Target, an antibiotic biosynthesis monooxygenase from Alicyclobacillus: MIIVHARVQCKPDKREALLSLVKGLIEATRTENGCLSYRFYEDTEVQNDFLFVEQWETKEHLDTHSKQPAFMKFQEQAPALITSLDIQSYEVHS

Starting design, an 84-residue minibinder: QPLRNIDVEALFDDPLYAEPRRLVFEYFREELGLGDSVDPDNLSPEDRADFRSYFAILFQLAMYAFPANMSPEEKREVMRASLQ

Predicted structure:
Amino acid sequence: MIIVHARVQCKPDKREALLSLVKGLIEATRTENGCLSYRFYEDTEVQNDFLFVEQWETKEHLDTHSKQPAFMKFQEQAPALITSLDIQSYEVHS
Amino acid sequence: QPLRNIDVEALFDDPLYAEPRRLVFEYFREELGLGDSVDPDNLSPEDRADFRSYFAILFQLAMYAFPANMSPEEKREVMRASLQ
Repeated sequence: MIIVHARVQCKPDKREALLSLVKGLIEATRTENGCLSYRFYEDTEVQNDFLFVEQWETKEHLDTHSKQPAFMKFQEQAPALITSLDIQSYEVHS
Repeated sequence: QPLRNIDVEALFDDPLYAEPRRLVFEYFREELGLGDSVDPDNLSPEDRADFRSYFAILFQLAMYAFPANMSPEEKREVMRASLQ
């Protein structure tokens, strides 16, 4: 099992655009083979601070996800909406 | 066991990444509506900081599905390929 944490800082005036983009990404991603969990959280104390929390069955499923149209759209559009991105992944045996 | 650990700020100034950095600048210039003749080596401090952030974000996305133990040359190639 692969766990992914992606921390996102949003530009102050881009919150709605980011949430709209992410909504489409989540809807598409939840239908993908090997997607066990895919959620986007907002920090209650740090403004414009968000976290993706993802669980994937295999590394191969994660690789396939990175090639899907919804991920590629995020890759194209997110850099204009956010000020930072920090992605960490972990292999976990269950 | 972590799959990745990347110091993106160190990569931005590394000559090894000059080609990926140039390719990213083309996207950055277009996105911000900068002129076609803008010199990436002569940006205002604010524009340079924004360019660095843009590079870091694209690098993180490029490395999303890749192992943490890649060589600098392999990381450069992954980054370059993601921009094609």

The site spanned the target's helical surface from Lys59 to Ala80 and the neighboring strand from Thr83 to Tyr90. The starting binder laid its third helix across this surface, with Tyr54, Ile57, Leu58, Gln60, Leu61 and Tyr64 facing the target, while its N-terminal loop ran beside the strand. All structures and affinity changes described here were computed, and none was tested experimentally.

Each variant carried substitutions in the binder and was compared with the working design, the best one up to that point.

## Variant 1: positions 53 and 65

Serine 53 was changed to glycine and alanine 65 to lysine. Ser53, in helix 3, had grazed target Thr83. Ala65, in the following loop, had rested against target Asp63 and made a backbone hydrogen bond to target Lys59.

The pair was expected to reduce affinity sharply and was dropped. The complex could not be modeled reliably, leaving no new contacts to interpret. Glycine may have loosened the helix, or lysine may have been too long for its position.

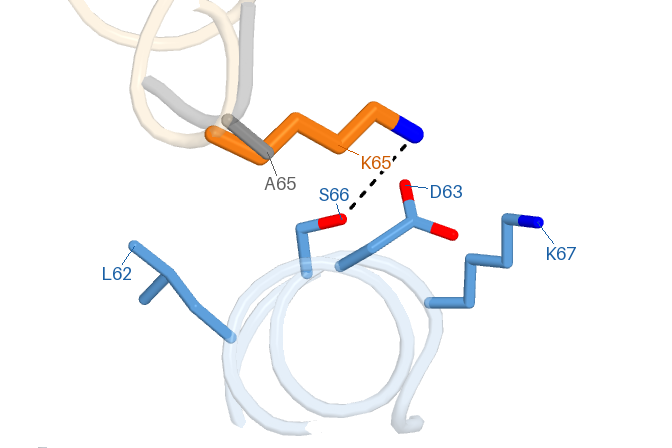
Alanine 65 to lysine near target Leu62, Asp63, Ser66 and Lys67, with the old side chain gray, the new one orange and target residues blue. Dashes in these pictures mark polar contacts in a single prediction; a bond that most other predictions lack is treated as absent in the text.

## Variant 2: positions 50 and 65

Aspartate 50 became glutamate and alanine 65 became serine. Asp50, in helix 3, had no stable contact with the target, while Ala65 lay against target Lys59 and Asp63.

This variant was expected to enhance affinity and became the working design. Glu50 formed a salt bridge with target Lys11, plausibly because its extra methylene brought the charge within reach. Ser65 kept the backbone bond, packed against target Leu62 and Asp63, and added a hydrogen bond to Asp63. A hydroxyl offers an acidic neighbor a partner with little added bulk. Either substitution could have contributed.

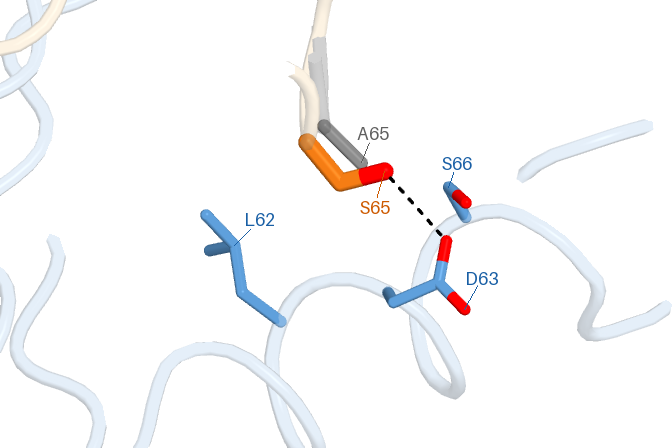
Alanine 65 to serine beside target Leu62, Asp63 and Ser66.

## Variant 3: positions 60 and 65

The substitutions were glutamine 60 to methionine and serine 65 to arginine. Gln60, in helix 3, had packed on target Leu85 and Ile87 and hydrogen bonded to the Ile87 backbone. Ser65 had bonded to target Lys59 and Asp63.

A large reduction in affinity was expected, and neither was kept. No dependable binding pose emerged. As in variant 1, a long basic residue at position 65 may have been hard to accommodate despite the nearby target aspartate, though methionine could also have mattered.

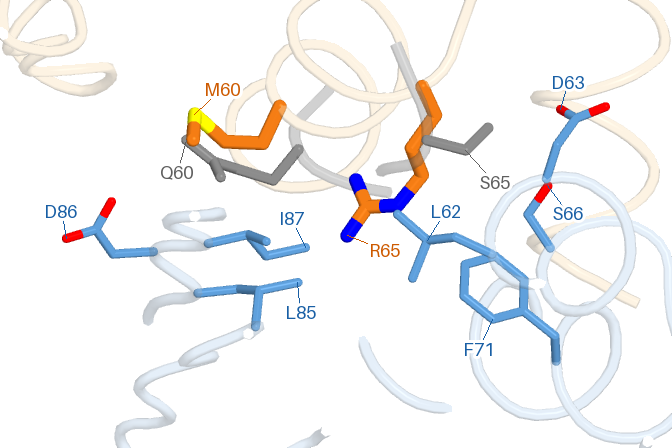
Serine 65 to arginine and glutamine 60 to methionine, overlaid on the earlier pose near target Leu62, Asp63, Leu85 and Ile87.

## Variant 4: positions 2, 3, 54 and 65

This variant changed proline 2 to serine, leucine 3 to phenylalanine, tyrosine 54 to glutamine and serine 65 to histidine. Pro2 had touched target Tyr90, Leu3 had paired backbones with target Ser89, and Tyr54 had packed on target Pro79. Ser65 had bonded to target Lys59 and Asp63.

The set was expected to reduce affinity greatly and was discarded. Ser2 hydrogen bonded to the target Ser89 backbone, and Phe3 reached target Ile2 and Tyr90. Gln54 replaced ring packing with a bond to the target Pro79 backbone. His65 bonded to target Ser66 but lost both of serine's bonds, and the Glu50 salt bridge disappeared. The new contacts apparently did not compensate.

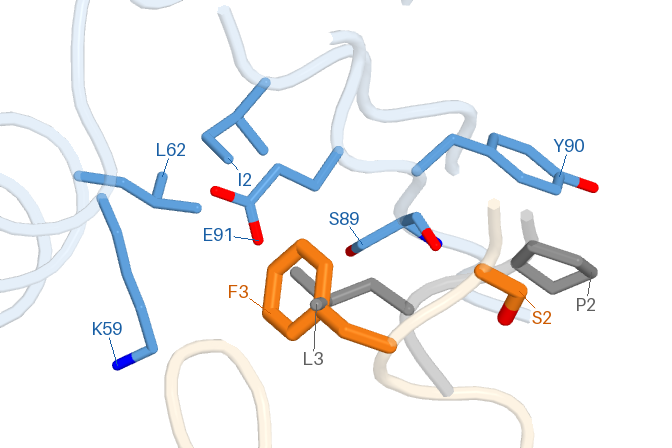
Leucine 3 to phenylalanine and proline 2 to serine near target Ile2, Ser89, Tyr90 and Glu91.

## Variant 5: position 66

Phenylalanine 66, a loop residue that only brushed target Lys59, was changed to glutamine.

On its own, this was expected to enhance affinity, and it was carried forward. Gln66 lightly touched target Lys59 and Asp63, and elsewhere binder Ser82 gained a backbone hydrogen bond to target Gln75. An amide may suit this charged edge better than a hydrophobic ring, although such faint local contacts explained little.

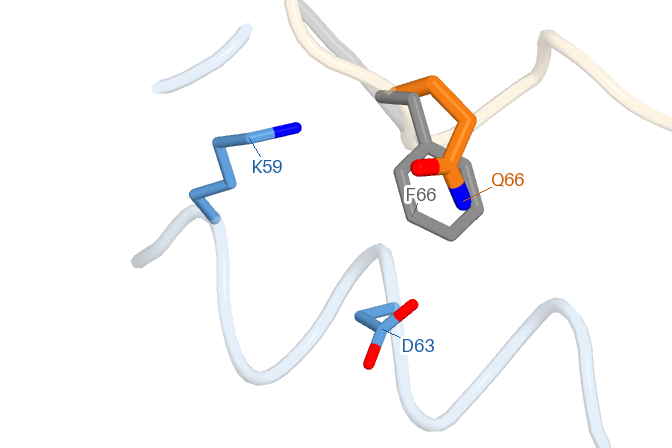
Phenylalanine 66 to glutamine near target Lys59 and Asp63.

## Variant 6: positions 3, 27, 51 and 70

Leucine 3 became phenylalanine, tyrosine 27 became lysine, and phenylalanine 51 and methionine 70 each became leucine. Leu3 had by then only skimmed target Gln88 and Tyr90. The others, in helix 2, helix 3 and a loop respectively, had no persistent target contact.

Together they were expected to enhance affinity, and all four joined the working design. Phe3 packed on target Gln88, while the other three still made no lasting contact. Binder Phe28 now packed on target Glu76, and the Ser82 bond was lost. The gain may have come from the larger ring at position 3 or a subtle repacking of the binder.

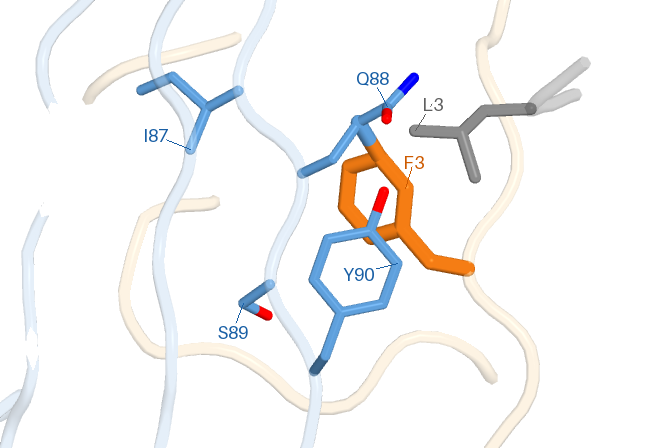
Leucine 3 to phenylalanine beside target Ile87, Gln88, Ser89 and Tyr90, with the old binder overlaid on the new pose.

## Variant 7: positions 50, 53, 54 and 60

Glutamate 50 and serine 53 were each changed to tryptophan, tyrosine 54 to valine and glutamine 60 to leucine. Glu50 had paired with target Lys11, Ser53 had grazed target Ile82 and Thr83, and Tyr54 had covered target Pro79 and Ala80. Gln60 had lain along target Leu85 to Ile87, bonding to the backbone.

Affinity was expected to fall steeply, so the variant was set aside. Trp50 packed on target Pro79 and Ala80, and Trp53 on target Ile82 and Thr83. Val54 retained only target Pro79, and Leu60 only target Leu85. Binder Lys27 gained a salt bridge to target Glu76, but the one to Lys11 was gone. The added bulk probably failed to replace the original fit.

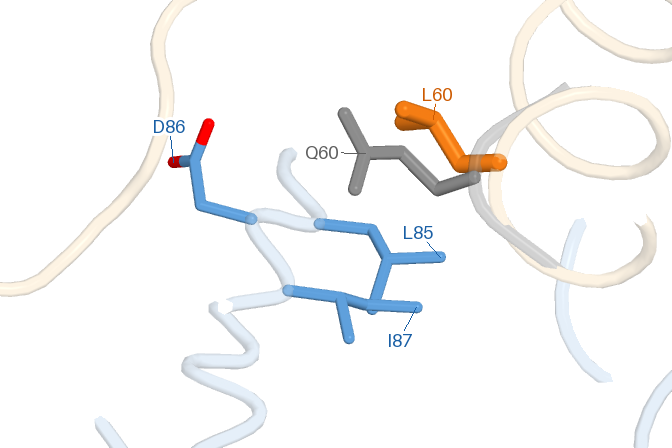
Glutamine 60 to leucine beside target Leu85, Asp86 and Ile87.

## Variant 8: positions 17 and 60

Tyrosine 17 became phenylalanine and glutamine 60 became alanine. Tyr17 sat in a loop without steady target contact, whereas Gln60 packed and hydrogen bonded along the target strand.

Affinity was expected to stay about the same, and the working design was retained. Phe17 made no contact, and Ala60 touched only target Leu85. The glutamine's hydrogen bond therefore seemed dispensable, perhaps because it only replaced a bond to water.

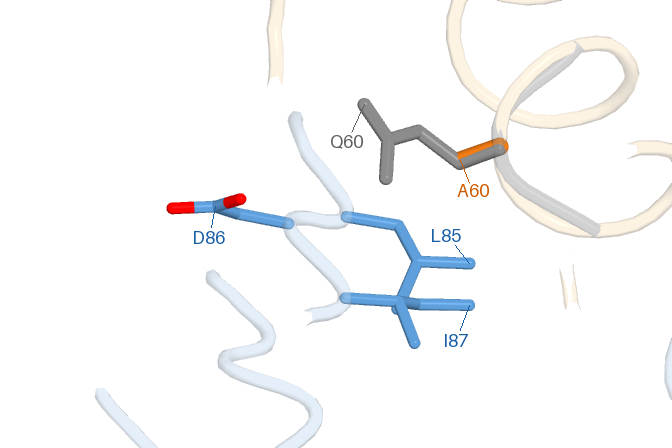
Glutamine 60 to alanine beside target Leu85, Asp86 and Ile87.

## Variant 9: positions 3, 28, 58 and 60

The substitutions were phenylalanine 3 to tyrosine, phenylalanine 28 to glutamine, leucine 58 to alanine and glutamine 60 to leucine. On the target, Phe3 had touched Gln88, Phe28 had touched Glu76, Leu58 had packed on Gln75 and Pro79, and Gln60 had followed the strand.

This combination was expected to reduce affinity and was not adopted. Tyr3 hydrogen bonded to the target Ile87 backbone, but Gln28 lost contact, Ala58 scarcely reached target Pro79, and Leu60 touched only target Leu85. Thinner packing at several places at once was a possible cause.

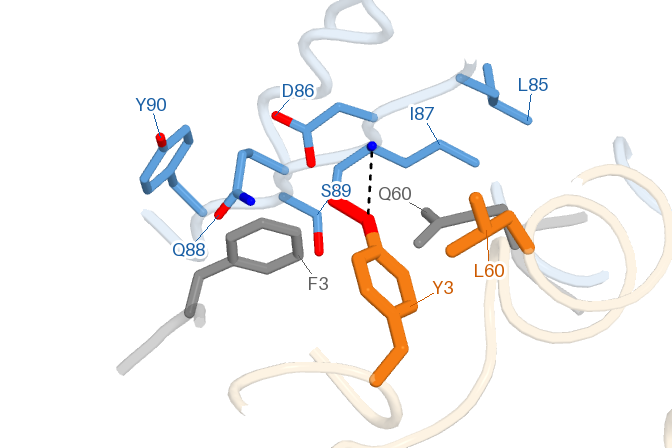
Glutamine 60 to leucine and phenylalanine 3 to tyrosine along the target strand from Leu85 to Tyr90.

## Variant 10: positions 3, 28, 58 and 60

Here phenylalanine 3 became asparagine, phenylalanine 28 tyrosine, leucine 58 alanine and glutamine 60 valine. The old residues had contacted, in order, target Gln88, Glu76, Gln75 with Pro79, and Leu85 to Ile87.

Little change in affinity was expected, and the working design stood. Asn3 and Ala58 made no stable contact. Tyr28 hydrogen bonded to the target Glu76 backbone, and Val60 packed on target Leu85 and Ile87. Since Ala58 appeared here too, it was unlikely to explain variant 9 alone. Keeping a ring at 28 or using a compact residue at 60 may have made the difference.

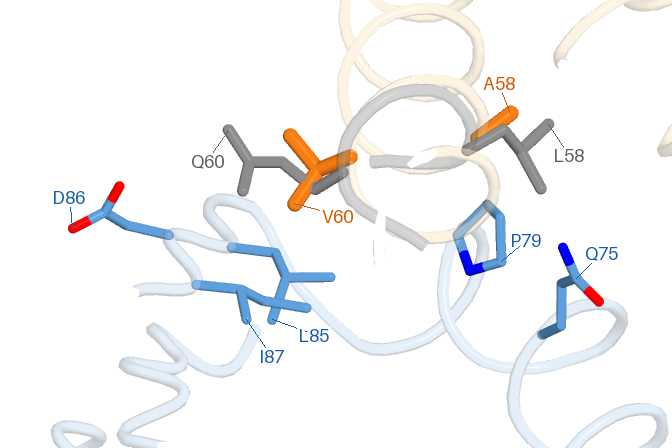
Glutamine 60 to valine and leucine 58 to alanine near target Gln75, Pro79, Leu85 and Ile87.

## Variant 11: position 6

Isoleucine 6, a loop residue with no regular target contact, was changed to valine.

The substitution was expected to leave affinity essentially unchanged and was not kept. Val6 also stayed clear of the target, which probably made the lost methyl group unimportant. Binder Leu61 lost its contact with target Phe71 at no evident cost.

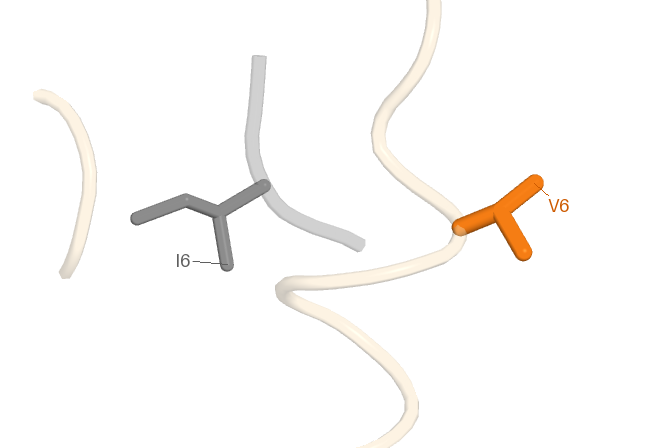
Isoleucine 6 to valine, with the old binder overlaid on the new pose and no target residue close enough to draw.

## Variant 12: position 29

Arginine 29 was changed to lysine. It sat in helix 2 without a steady target partner.

No appreciable effect on affinity was expected, so arginine stayed. Lys29 found no partner either, and conserving the charge outside the interface presumably changed little.

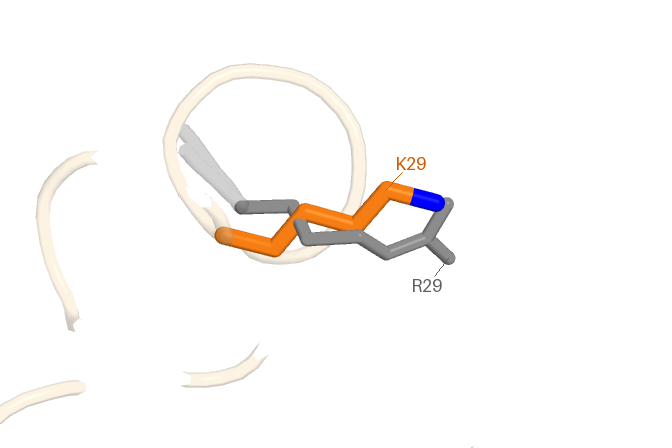
Arginine 29 to lysine, with no target residue near enough to show.

## Variant 13: positions 54, 57, 58 and 67

This variant changed tyrosine 54 to valine, isoleucine 57 to tyrosine, leucine 58 to glutamine and proline 67 to tryptophan. The first three had surrounded target Pro79, with Ile57 also reaching target Ile82 and Leu85. Pro67, in a loop, had brushed target Lys59.

It was expected to reduce affinity substantially and was rejected. Tyr57 spread onto target Ala78 and Ser84, Gln58 hydrogen bonded to target Gln75, and Trp67 reached target Ile2, Lys59 and Ser89. However, Val54 lost target Ala80 and binder Leu61 lost target Phe74. The larger residues may have disturbed how the helix sat on the hydrophobic patch.

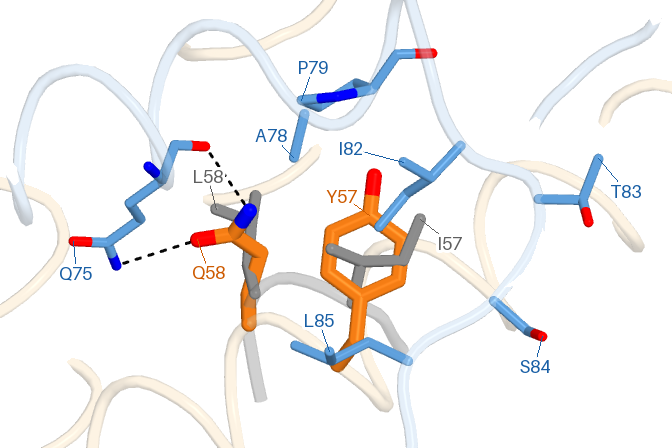
Isoleucine 57 to tyrosine and leucine 58 to glutamine near target Gln75, Pro79, Ile82 and Leu85.

## Variant 14: positions 58 and 60

Leucine 58 became glutamate and glutamine 60 became methionine. Leu58 had packed on target Gln75 and Pro79, and Gln60 on target Leu85 to Ile87.

The two were expected to reduce affinity and were left out. Glu58 made only glancing contacts, while Met60 kept the strand packing without the hydrogen bond. That bond had seemed dispensable, so likelier causes were an unpaired charge beside target Pro79 or a poor fit of the long methionine.

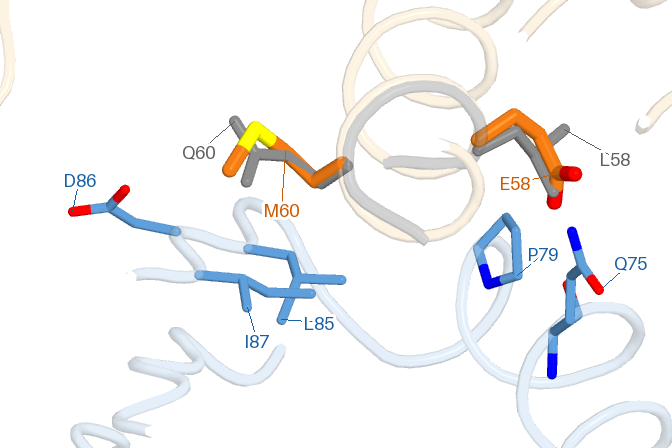
Glutamine 60 to methionine and leucine 58 to glutamate near target Gln75, Pro79, Leu85 and Ile87.

## Variant 15: positions 57 and 66

Isoleucine 57 was changed to serine, and glutamine 66 back to phenylalanine. Ile57 had packed on target Pro79, Ile82 and Leu85, while Gln66 had lightly touched target Lys59.

Reduced affinity was expected, and neither substitution was retained. Ser57 lost target Ile82, Phe66 only grazed target Lys59, and binder Phe28, Leu58 and Leu61 each lost a contact. A small polar residue probably filled the hydrophobic patch poorly, but undoing variant 5 could also have accounted for the decline.

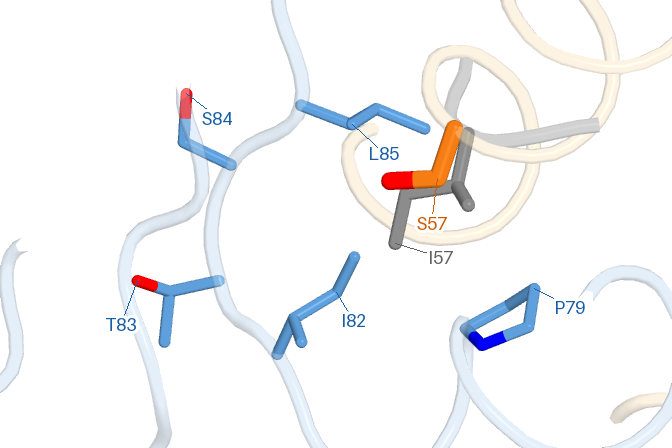
Isoleucine 57 to serine near target Pro79, Ile82 and Leu85.

## Variant 16: position 31

Glutamate 31, in helix 2 and without a stable target contact, was changed to aspartate.

Affinity was expected to remain similar, and glutamate was kept. Asp31 just skimmed target Glu76 and Ala80, and binder Pro2 gained a contact with target Gln88. These peripheral changes were apparently too small to matter.

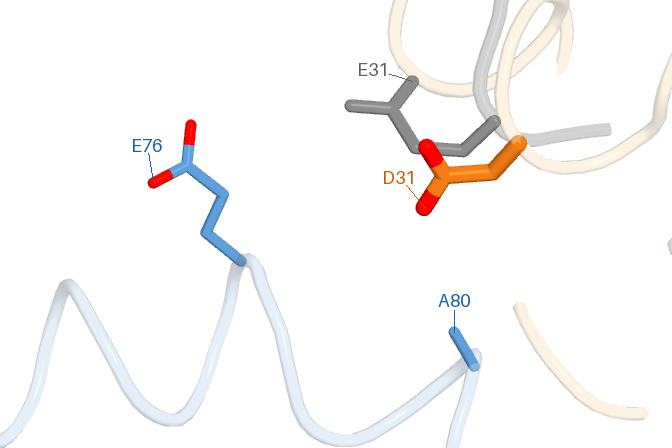
Glutamate 31 to aspartate near target Glu76 and Ala80.

## The final design and the target's preferences

The best design overall was variant 6: QPFRNIDVEALFDDPLYAEPRRLVFEKFREELGLGDSVDPDNLSPEDRAELRSYFAILFQLAMYSQPANLSPEEKREVMRASLQ

It carried Phe3, Lys27, Glu50, Leu51, Ser65, Gln66 and Leu70 from variants 2, 5 and 6. Its interface was modeled with confidence, and it was expected to enhance affinity greatly over the start.

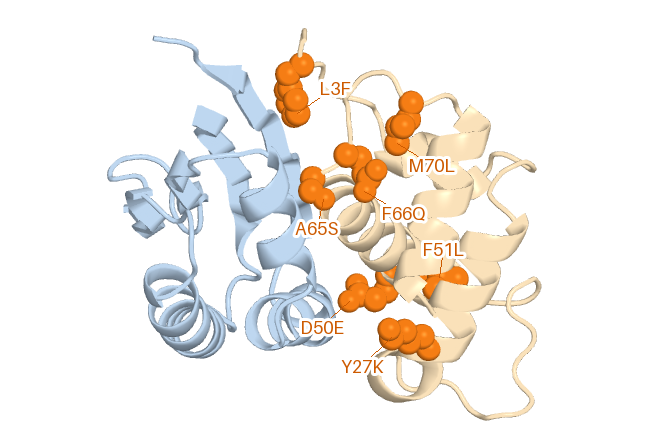
The final complex, with the target pale blue, the binder pale orange and side chains that differ from the start shown as orange spheres.

The predictions favored a hydrophobic face on binder helix 3, with an aromatic residue at 54 over target Pro79 and Ala80 and a branched aliphatic one at 57 against target Pro79, Ile82 and Leu85. Binder Leu61 packed on target Phe71, Phe74, Gln75 and Leu85, and binder Tyr64 lay among target Leu62, His65, Phe71 and Ile87 while hydrogen bonding to target Glu54. Both looked central, but neither was varied.

At the edges, the predictions favored glutamate at 50 to reach target Lys11, a small hydroxyl side chain at 65 for target Asp63, and glutamine over phenylalanine at 66. Position 60 tolerated glutamine, alanine or valine. Position 58 held leucine but accepted alanine in one combination, and the ring at 3 appeared optional.

The predictions disfavored variants with lysine, arginine or histidine at 65, leucine or methionine at 60, glutamine or glutamate at 58, serine or tyrosine at 57, or no ring at 54. Each of these came alongside other substitutions, so its individual cost remained uncertain.